Side-chain replacements in a minibinder against an ArnR1-like protein

The surface covered by the binder was mostly helical, with aromatic and aliphatic side chains lying among charged ones. It belonged to an ArnR1-like winged helix-turn-helix domain-containing protein from Methanosarcinales.

Target sequence: MKRSRLEIMLSILKAAENGANKAKVVRNANLNFAAASKYLDFLSEGGFISLDKDIYTTTKKGLEYIEKLEEISIKEF

Starting binder, 75 residues: NSKEEKKKIIKKILEIALEIAEIILDIALDEMEEGGGDEDDDESFLSSSSPTSIAYQDYIFMLLDIISKLKKEID

Co-folded model of the target and the binder:
């Protein structure tokens, strides 16, 4: 089963919903550290994830993104 | 029947819109990996954040909103 980049972003946002360090994001999204860093930097710049003391936490904006991604059921594509 | 054909067209539009969102994300991630793409922006300051990254995310979010609305129409 192939994963789209949008599906990967969804996994990251859900992994950080209650707070996660990078290692947890790597495990939950099944990425390597370099890839996870790219996604986390991208999401952080847009305000979808915040970083405090090495803990990434999905923002309210990020939670809205999760809702839209789940609504369109991107995993079926 | 025309209703079924409309649903097929909308499903194709949804697939294309998702592919476009994937391409925009790919470009945005490539620019971050290659050092941001734009050299020495006039807004250079201690922060390394890029305005293009924010614009890409706004565009992706807008596409997903359109996709969501179209998905509701065929459901």
């Amino acid at each position: 089963m192939k994963r789209s980049r949008l599906e990967i972003m969804l996994s990251i946002l859900k992994a950080a919903e209650n707070g996660a360090n990078k290692a947890k994001v790597v495990r939950n999204a099944n990425l390597n550290f370099a890839a996870a860093s790219k996604y986390l930097d991208f999401l952080s710049e847009g305000g979808f994830i915040s970083l405090d003391k090495d803990i990434y936490t999905t923002t309210k904006k990020g939670l809205e993104y999760i809702e839209k991604l789940e609504e369109i059921s991107i995993k079926e594509f | 029947n025309s209703k079924e054909e409309k649903k097929k067209i909308i499903k194709k539009i949804l697939e294309i819109a998702l592919e476009i969102a994937e391409i925009i994300l790919d470009i945005a991630l490539d620019e971050m990996e290659e050092g941001g793409g734009d050299e020495d922006d006039d807004e250079s300051f201690l922060s390394s954040s890029s305005p293009t990254s924010i614009a890409y995310q706004d565009y992706i979010f807008m596409l997903l909103d359109i996709i969501s609305k179209l998905k509701k129409e065929i459901d």

Helix 1 of the binder ran past target F77, S4, R5, L6, K38 and F42. After a loop, helix 2 crossed target E45, F42, Y65, K68 and I72. Nothing was measured in a lab: the structures and the effect of each change all came from a prediction model.

1. Per the model, binding after D26K/Q57S/D65N, relative to the starting design, moved downward. The mutant could not be placed reliably, so its contacts were unknown. Binder D26 and D65 had formed salt bridges with target R5 and K68, and binder Q57 had hydrogen-bonded to the backbone of target F42. Giving these up together may have been costly.

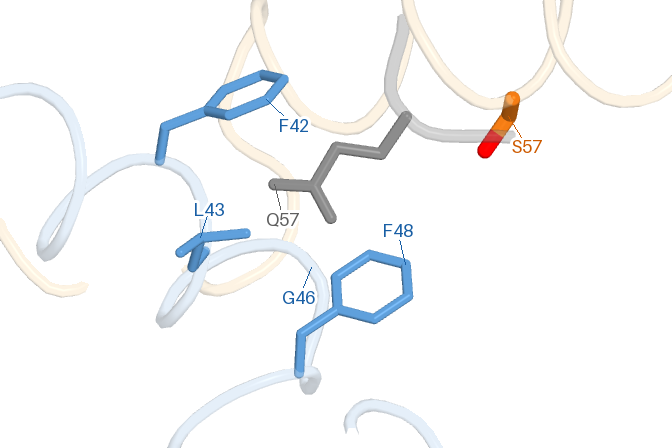
Q57S, laid onto the earlier design's pose, near target F42, L43, G46 and F48, with the old side chain gray, the new one orange and target residues blue. Here and below, any dashes link polar atoms that lie close in one sampled model; the text follows the consensus of the predictions, so the two can differ.

2. As a result of L18H/I67M, predicted affinity increased. On helix 1, H18 kept leucine's contact with target F77 and added I74. On helix 2, M67 stayed against target I72 and also reached F77, plausibly because methionine is longer and more flexible than isoleucine. Both replacements were carried forward.

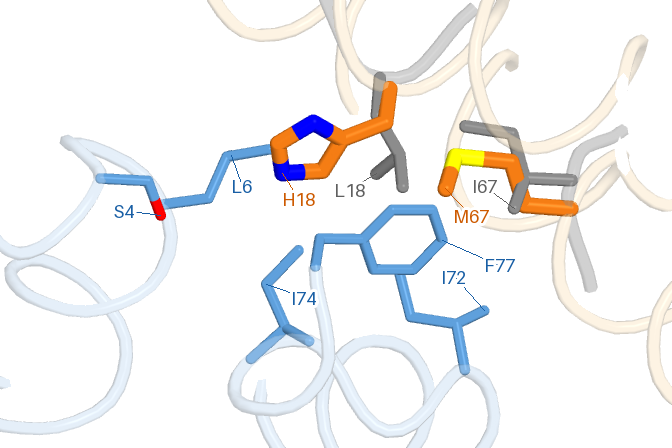
L18H/I67M with target S4, L6, I72, I74 and F77.

3. The binder was altered by E15Q/Q57I/K71R, and its modelled grip was thereby loosened. Binder I57 still lay against target F42, but lacked glutamine's hydrogen bonds to that residue's backbone and to target Y65. Binder R71 traded a hydrogen bond with target S73 for packing against I72, while position 15 had hardly been engaged. The lost polar contacts may explain the decline.

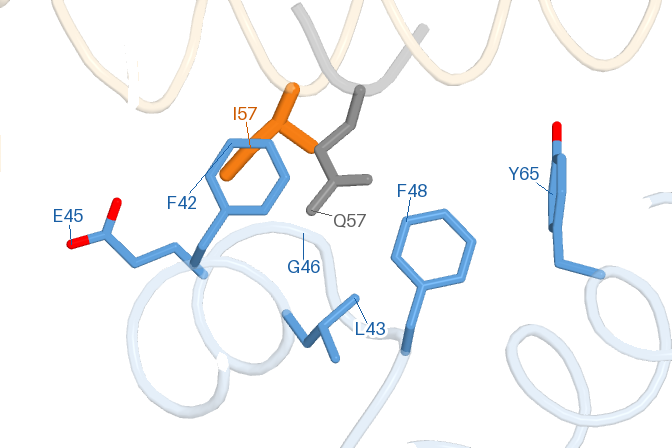
Q57I with target F42, L43, E45, G46, F48 and Y65.

4. Introduced into the best design so far, S50K/S53V was a neutral change for predicted binding, and was not kept. Binder V53 gave up serine's hydrogen bond to target E45 but touched F42, and K50 in the binder's loop settled against E45. These changes may have offset each other.

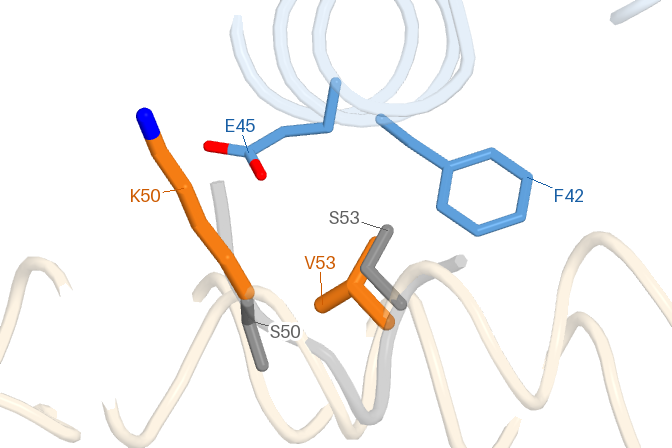
S50K/S53V beside target F42 and E45.

5. Per the model, binding after S50K/M67L fell below that of the best design so far. Binder L67 held on to target I72 but no longer reached F77, and binder H18 shifted from target I74 and F77 to L6. Position 50 only grazed target E45 before and after, so poorer coverage of F77 seemed the likelier cause.

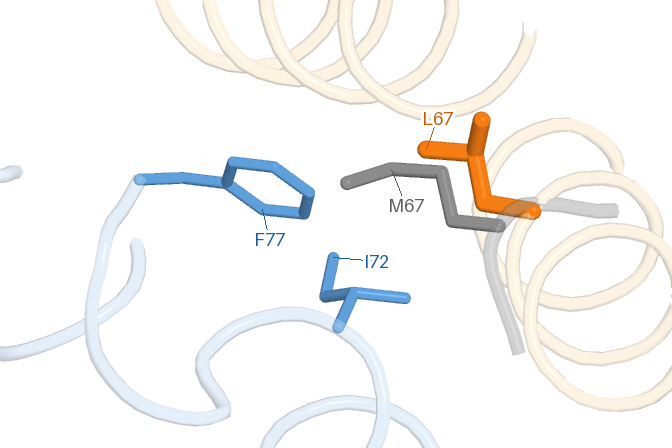
M67L beside target I72 and F77.

6. As a result of L14F/E22D/L64F, computed affinity decreased sharply. Binder D22, shorter than glutamate, lost the hydrogen bonds to target S4 and the L6 backbone. Both phenylalanines touched more of the target, F14 adding I72 and F64 adding L6, M9 and I72. Their bulk may have disturbed the fit, since binder I60 left target Y65 and binder H18 left F77.

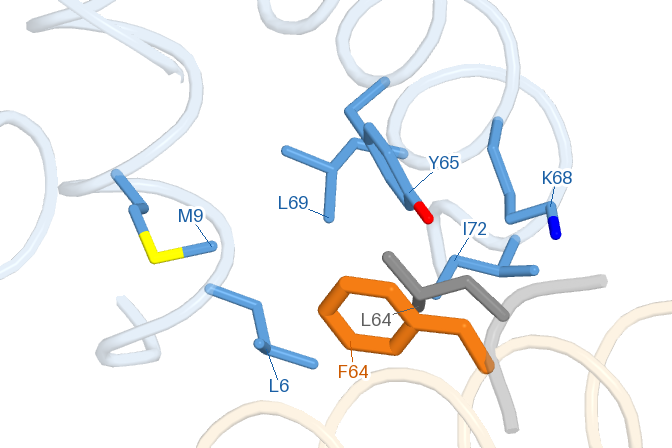
L64F among target L6, M9, Y65, K68, L69 and I72.

7. The binder was altered by D58K/S68V/K72R, which tightened its predicted grip. On helix 2, V68 exchanged serine's hydrogen bond to target E71 for packing against target K68, E71 and I72. Binder R72 formed a salt bridge with E71, where lysine had made no lasting contact, so that acid apparently kept a polar partner while nonpolar contact grew. Position 58 stayed off the target. All three replacements were kept.

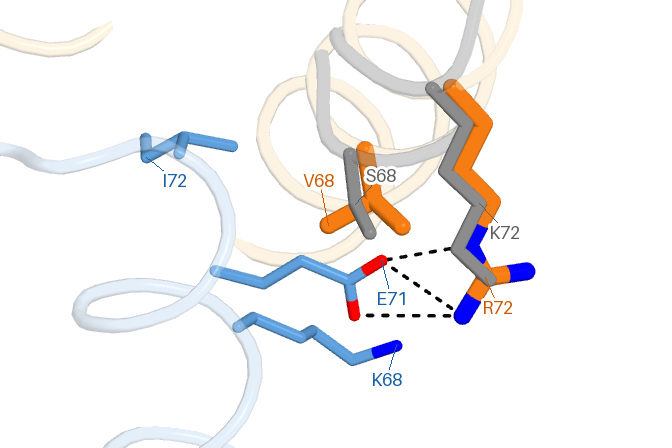
S68V/K72R with target K68, E71 and I72.

8. Introduced into this binder, D26K/F61A/L64V was an improvement for modelled binding, and was carried forward. Binder K26 lost aspartate's salt bridge to target R5, but binder E22 took it over while releasing S4. Binder A61 shed nearly all of phenylalanine's contact with target F48, E64, Y65 and K68, whereas V64 retained leucine's partners. Smaller side chains may have let helix 2 sit better, though the contacts alone did not explain the gain.

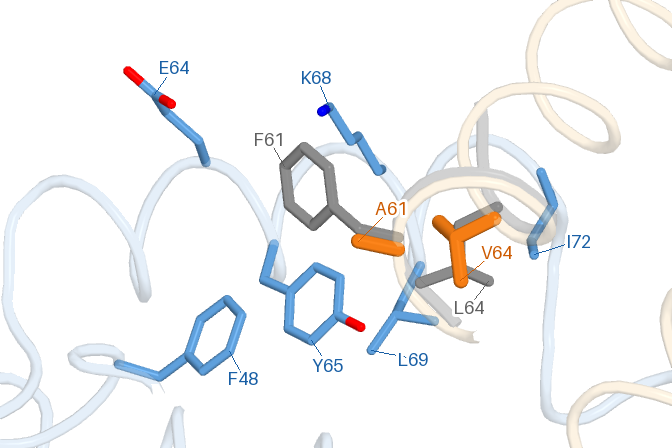
F61A/L64V with target F48, E64, Y65, K68, L69 and I72.

9. Per the model, binding after E22R/L25M, relative to the best design so far, moved steeply downward. Binder R22 lost the salt bridge to target R5 and the hydrogen bonds to the R5 and L6 backbone. Exposed backbone amides at the start of a helix generally suit an acid, so the charge reversal was the likely culprit. Binder M25 added target M9 and Y39 without rescuing the mutant.

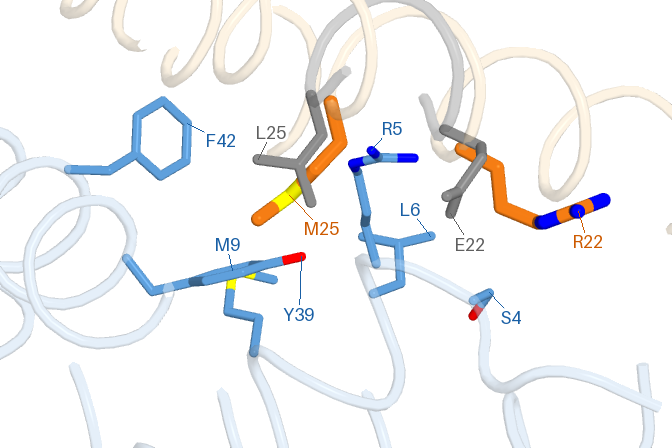
E22R/L25M with target S4, R5, L6, M9, Y39 and F42.

10. As a result of H18R/S48G/Y56H, expected affinity decreased. Binder H18 had rested against target F77, whereas arginine merely brushed L6. Binder position 48 remained out of contact and position 56 remained marginal, which pointed to the loss at F77.

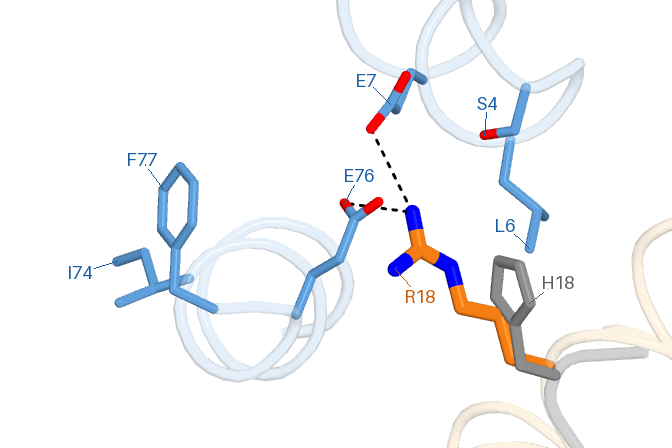
H18R near target S4, L6, E7, I74, E76 and F77.

11. The binder was altered by S53V/Q57P/I60V, and its computed hold on the target weakened. Binder V53 lost the hydrogen bond to target E45, and P57 lost the one to the F42 backbone, although V60 still met F42. Proline, lacking an amide hydrogen, may also have destabilized helix 2.

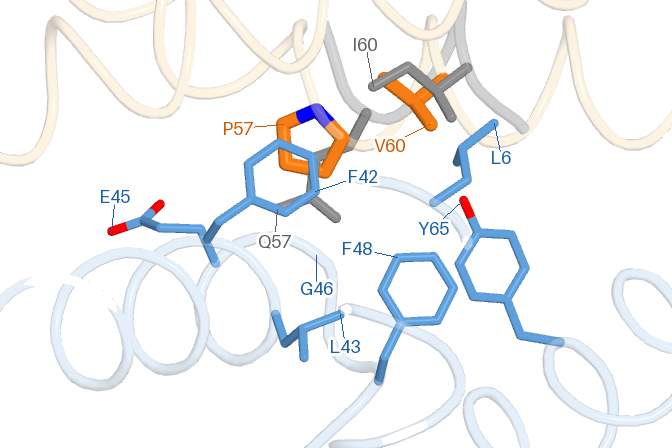
Q57P/I60V with target L6, F42, L43, E45, G46, F48 and Y65.

12. Introduced into the best design so far, L14M/E43S/Q57S/I60T improved predicted binding, and all four were kept. Binder M14 stayed on target F77, and S43 made no contact. Binder S57 still touched target F42 without glutamine's hydrogen bond, and T60 withdrew from it. Meanwhile binder L25, L29 and V64 gained target M9, R5 and L6, respectively. Trimming helix 2 perhaps allowed closer packing elsewhere, but Q57S had also appeared in the weaker first mutant and could not be credited alone.

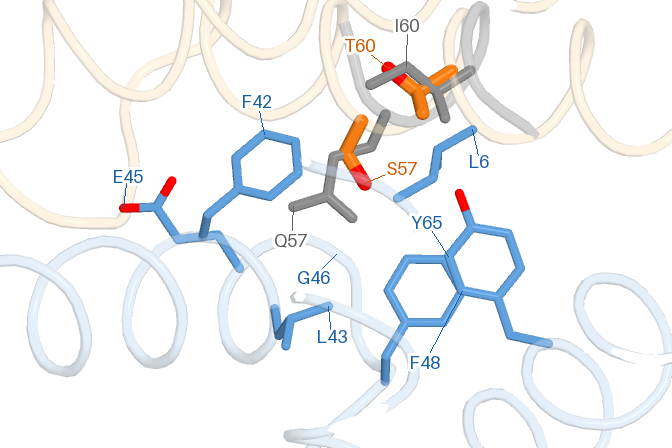
Q57S/I60T with target L6, F42, L43, E45, G46, F48 and Y65.

13. Per the model, binding after E22P/L25N/R72H dropped far below that of the best design so far. No dependable complex emerged. The replacements removed the side chains that had formed salt bridges with target R5 and E71, put proline into helix 1, and substituted a polar group for the leucine covering target L6, M9 and F42. Any of these could have contributed.

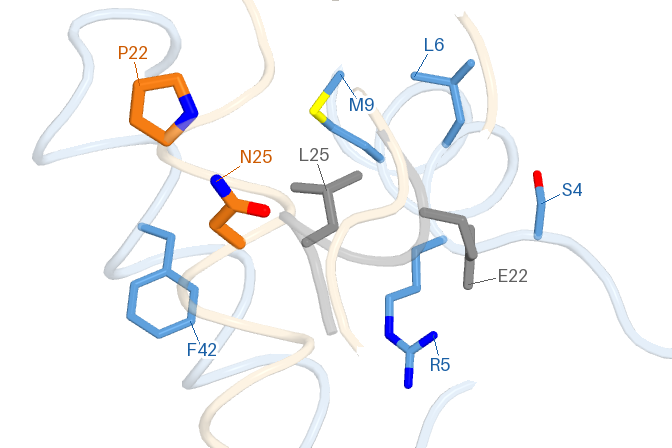
E22P/L25N with target S4, R5, L6, M9 and F42.

14. With E15Q/M32I/D65N, predicted affinity held, and the mutant was set aside. Binder I32 kept target F42 while exchanging D41 for K38, and Q15 stayed peripheral. Binder N65 hydrogen-bonded to target K68 in place of the salt bridge, suggesting that a neutral polar partner sufficed.

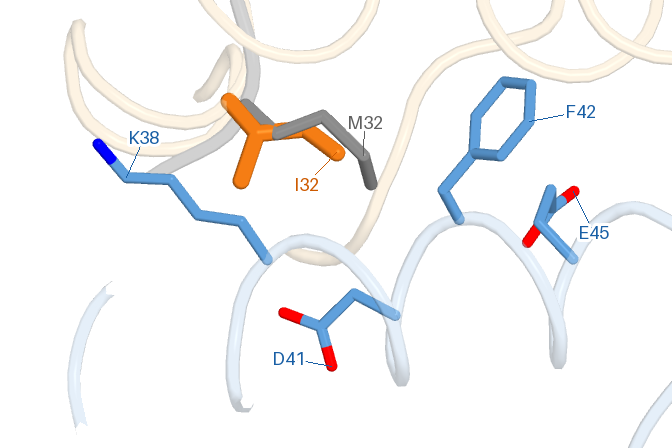
M32I beside target K38, D41, F42 and E45.

15. The binder was altered by M14W/L25Y/Y56M/A61W. Its modelled grip was thereby greatly loosened, and its position on the target became uncertain. Binder L25 had nestled among target R5, L6, M9 and F42, where tyrosine may not have fitted. The tryptophans could have added crowding near target F77 and Y65.

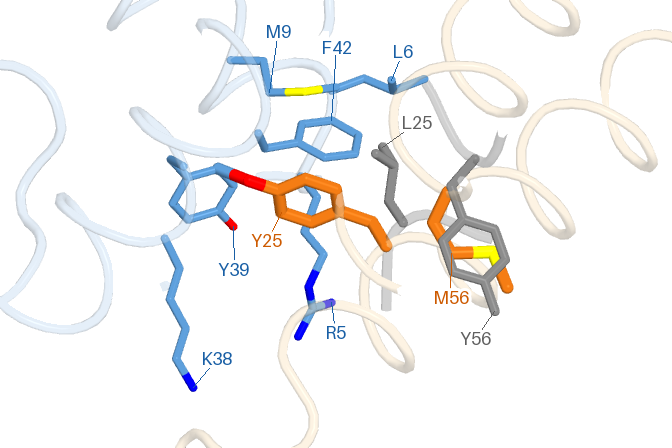
L25Y/Y56M with target R5, L6, M9, K38, Y39 and F42.

16. Introduced into the best design so far, S50K/T52I/D65N was neutral for computed binding, and was not adopted. Binder K50 reached target E45, while I52 made no stable contact. Binder N65 again replaced the salt bridge to target K68 with a hydrogen bond, at no apparent cost.

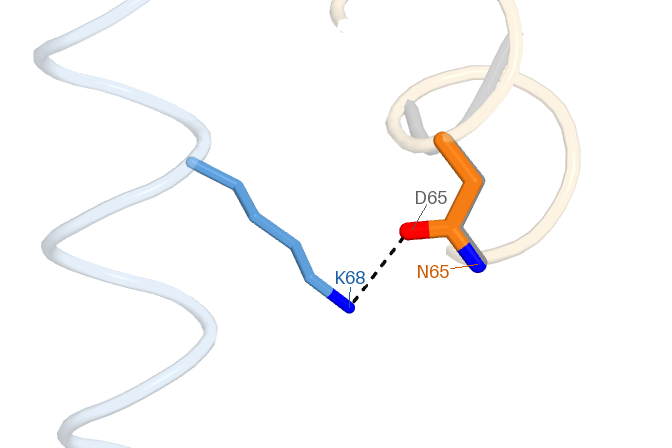
D65N beside target K68.

17. Per the model, binding after K26Q/L29F/S48D moved neither up nor down, so the best design so far stood. Binder Q26 still lay along target R5, and F29 kept target K38, Y39 and F42 but left R5. Binder positions 48 and 53 both lost hydrogen bonds to target E45, which suggested that these were dispensable here.

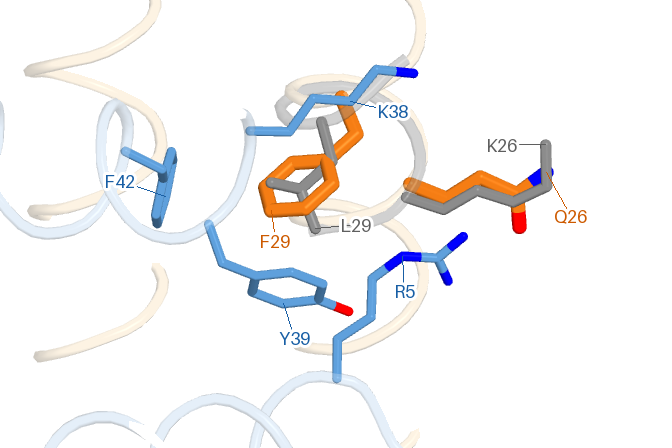
K26Q/L29F with target R5, K38, Y39 and F42.

18. Following M14L/K26E/M32I, expected affinity held, and none of the three was kept. Binder L14 covered target F77 as methionine had, and I32 added target K38. Binder E26 lay against target R5 without forming a salt bridge, so charge at this position seemed to matter little.

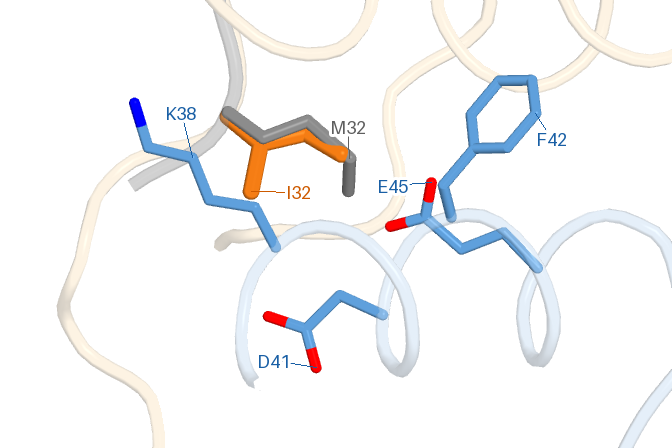
M32I with target K38, D41, F42 and E45.

The best design overall was mutant 12, predicted to bind far better than the start, with a confidently modelled interface. It carried L14M/L18H/D26K/E43S/Q57S/D58K/I60T/F61A/L64V/I67M/S68V/K72R.

Final sequence: NSKEEKKKIIKKIMEIAHEIAEIILKIALDEMEEGGGDEDDDSSFLSSSSPTSIAYSKYTAMLVDIMVKLKREID

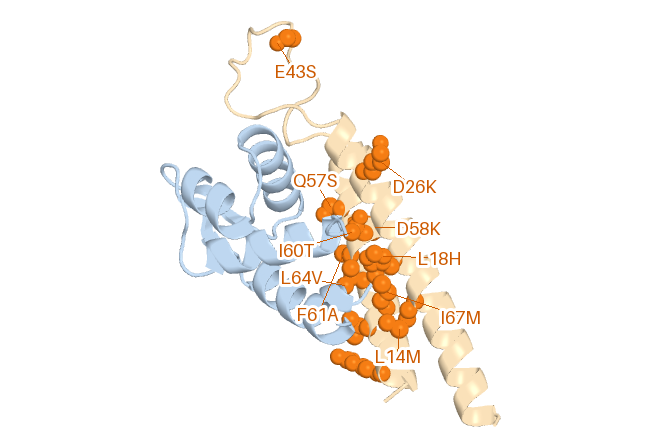
The whole final complex, with the target pale blue, the binder pale orange and side chains that differ from the start as orange spheres.

Because replacements always came in groups, the preferences at single positions remained inferences. On binder helix 1, the predictions favored glutamate at 22, facing target R5 and its backbone, and leucine at 25, against target L6, M9 and F42. Every mutant that changed either fared far worse. They also favored a hydrophobic residue at 29 over target Y39 and F42, and coverage of target F77 by histidine at 18 and methionine or leucine at 14.

On helix 2, the predictions favored small side chains at 57, 60 and 61, valine at 64 and 68 against the target helix spanning Y65 to I72, methionine at 67, and arginine at 72 to pair with target E71. Binder positions 26, 32, 50 and 65 appeared tolerant. The choices to avoid were a shortened or positive side chain at 22, arginine at 18, proline in either helix, and large aromatics at 14, 25, 61 or 64, even where they added contact.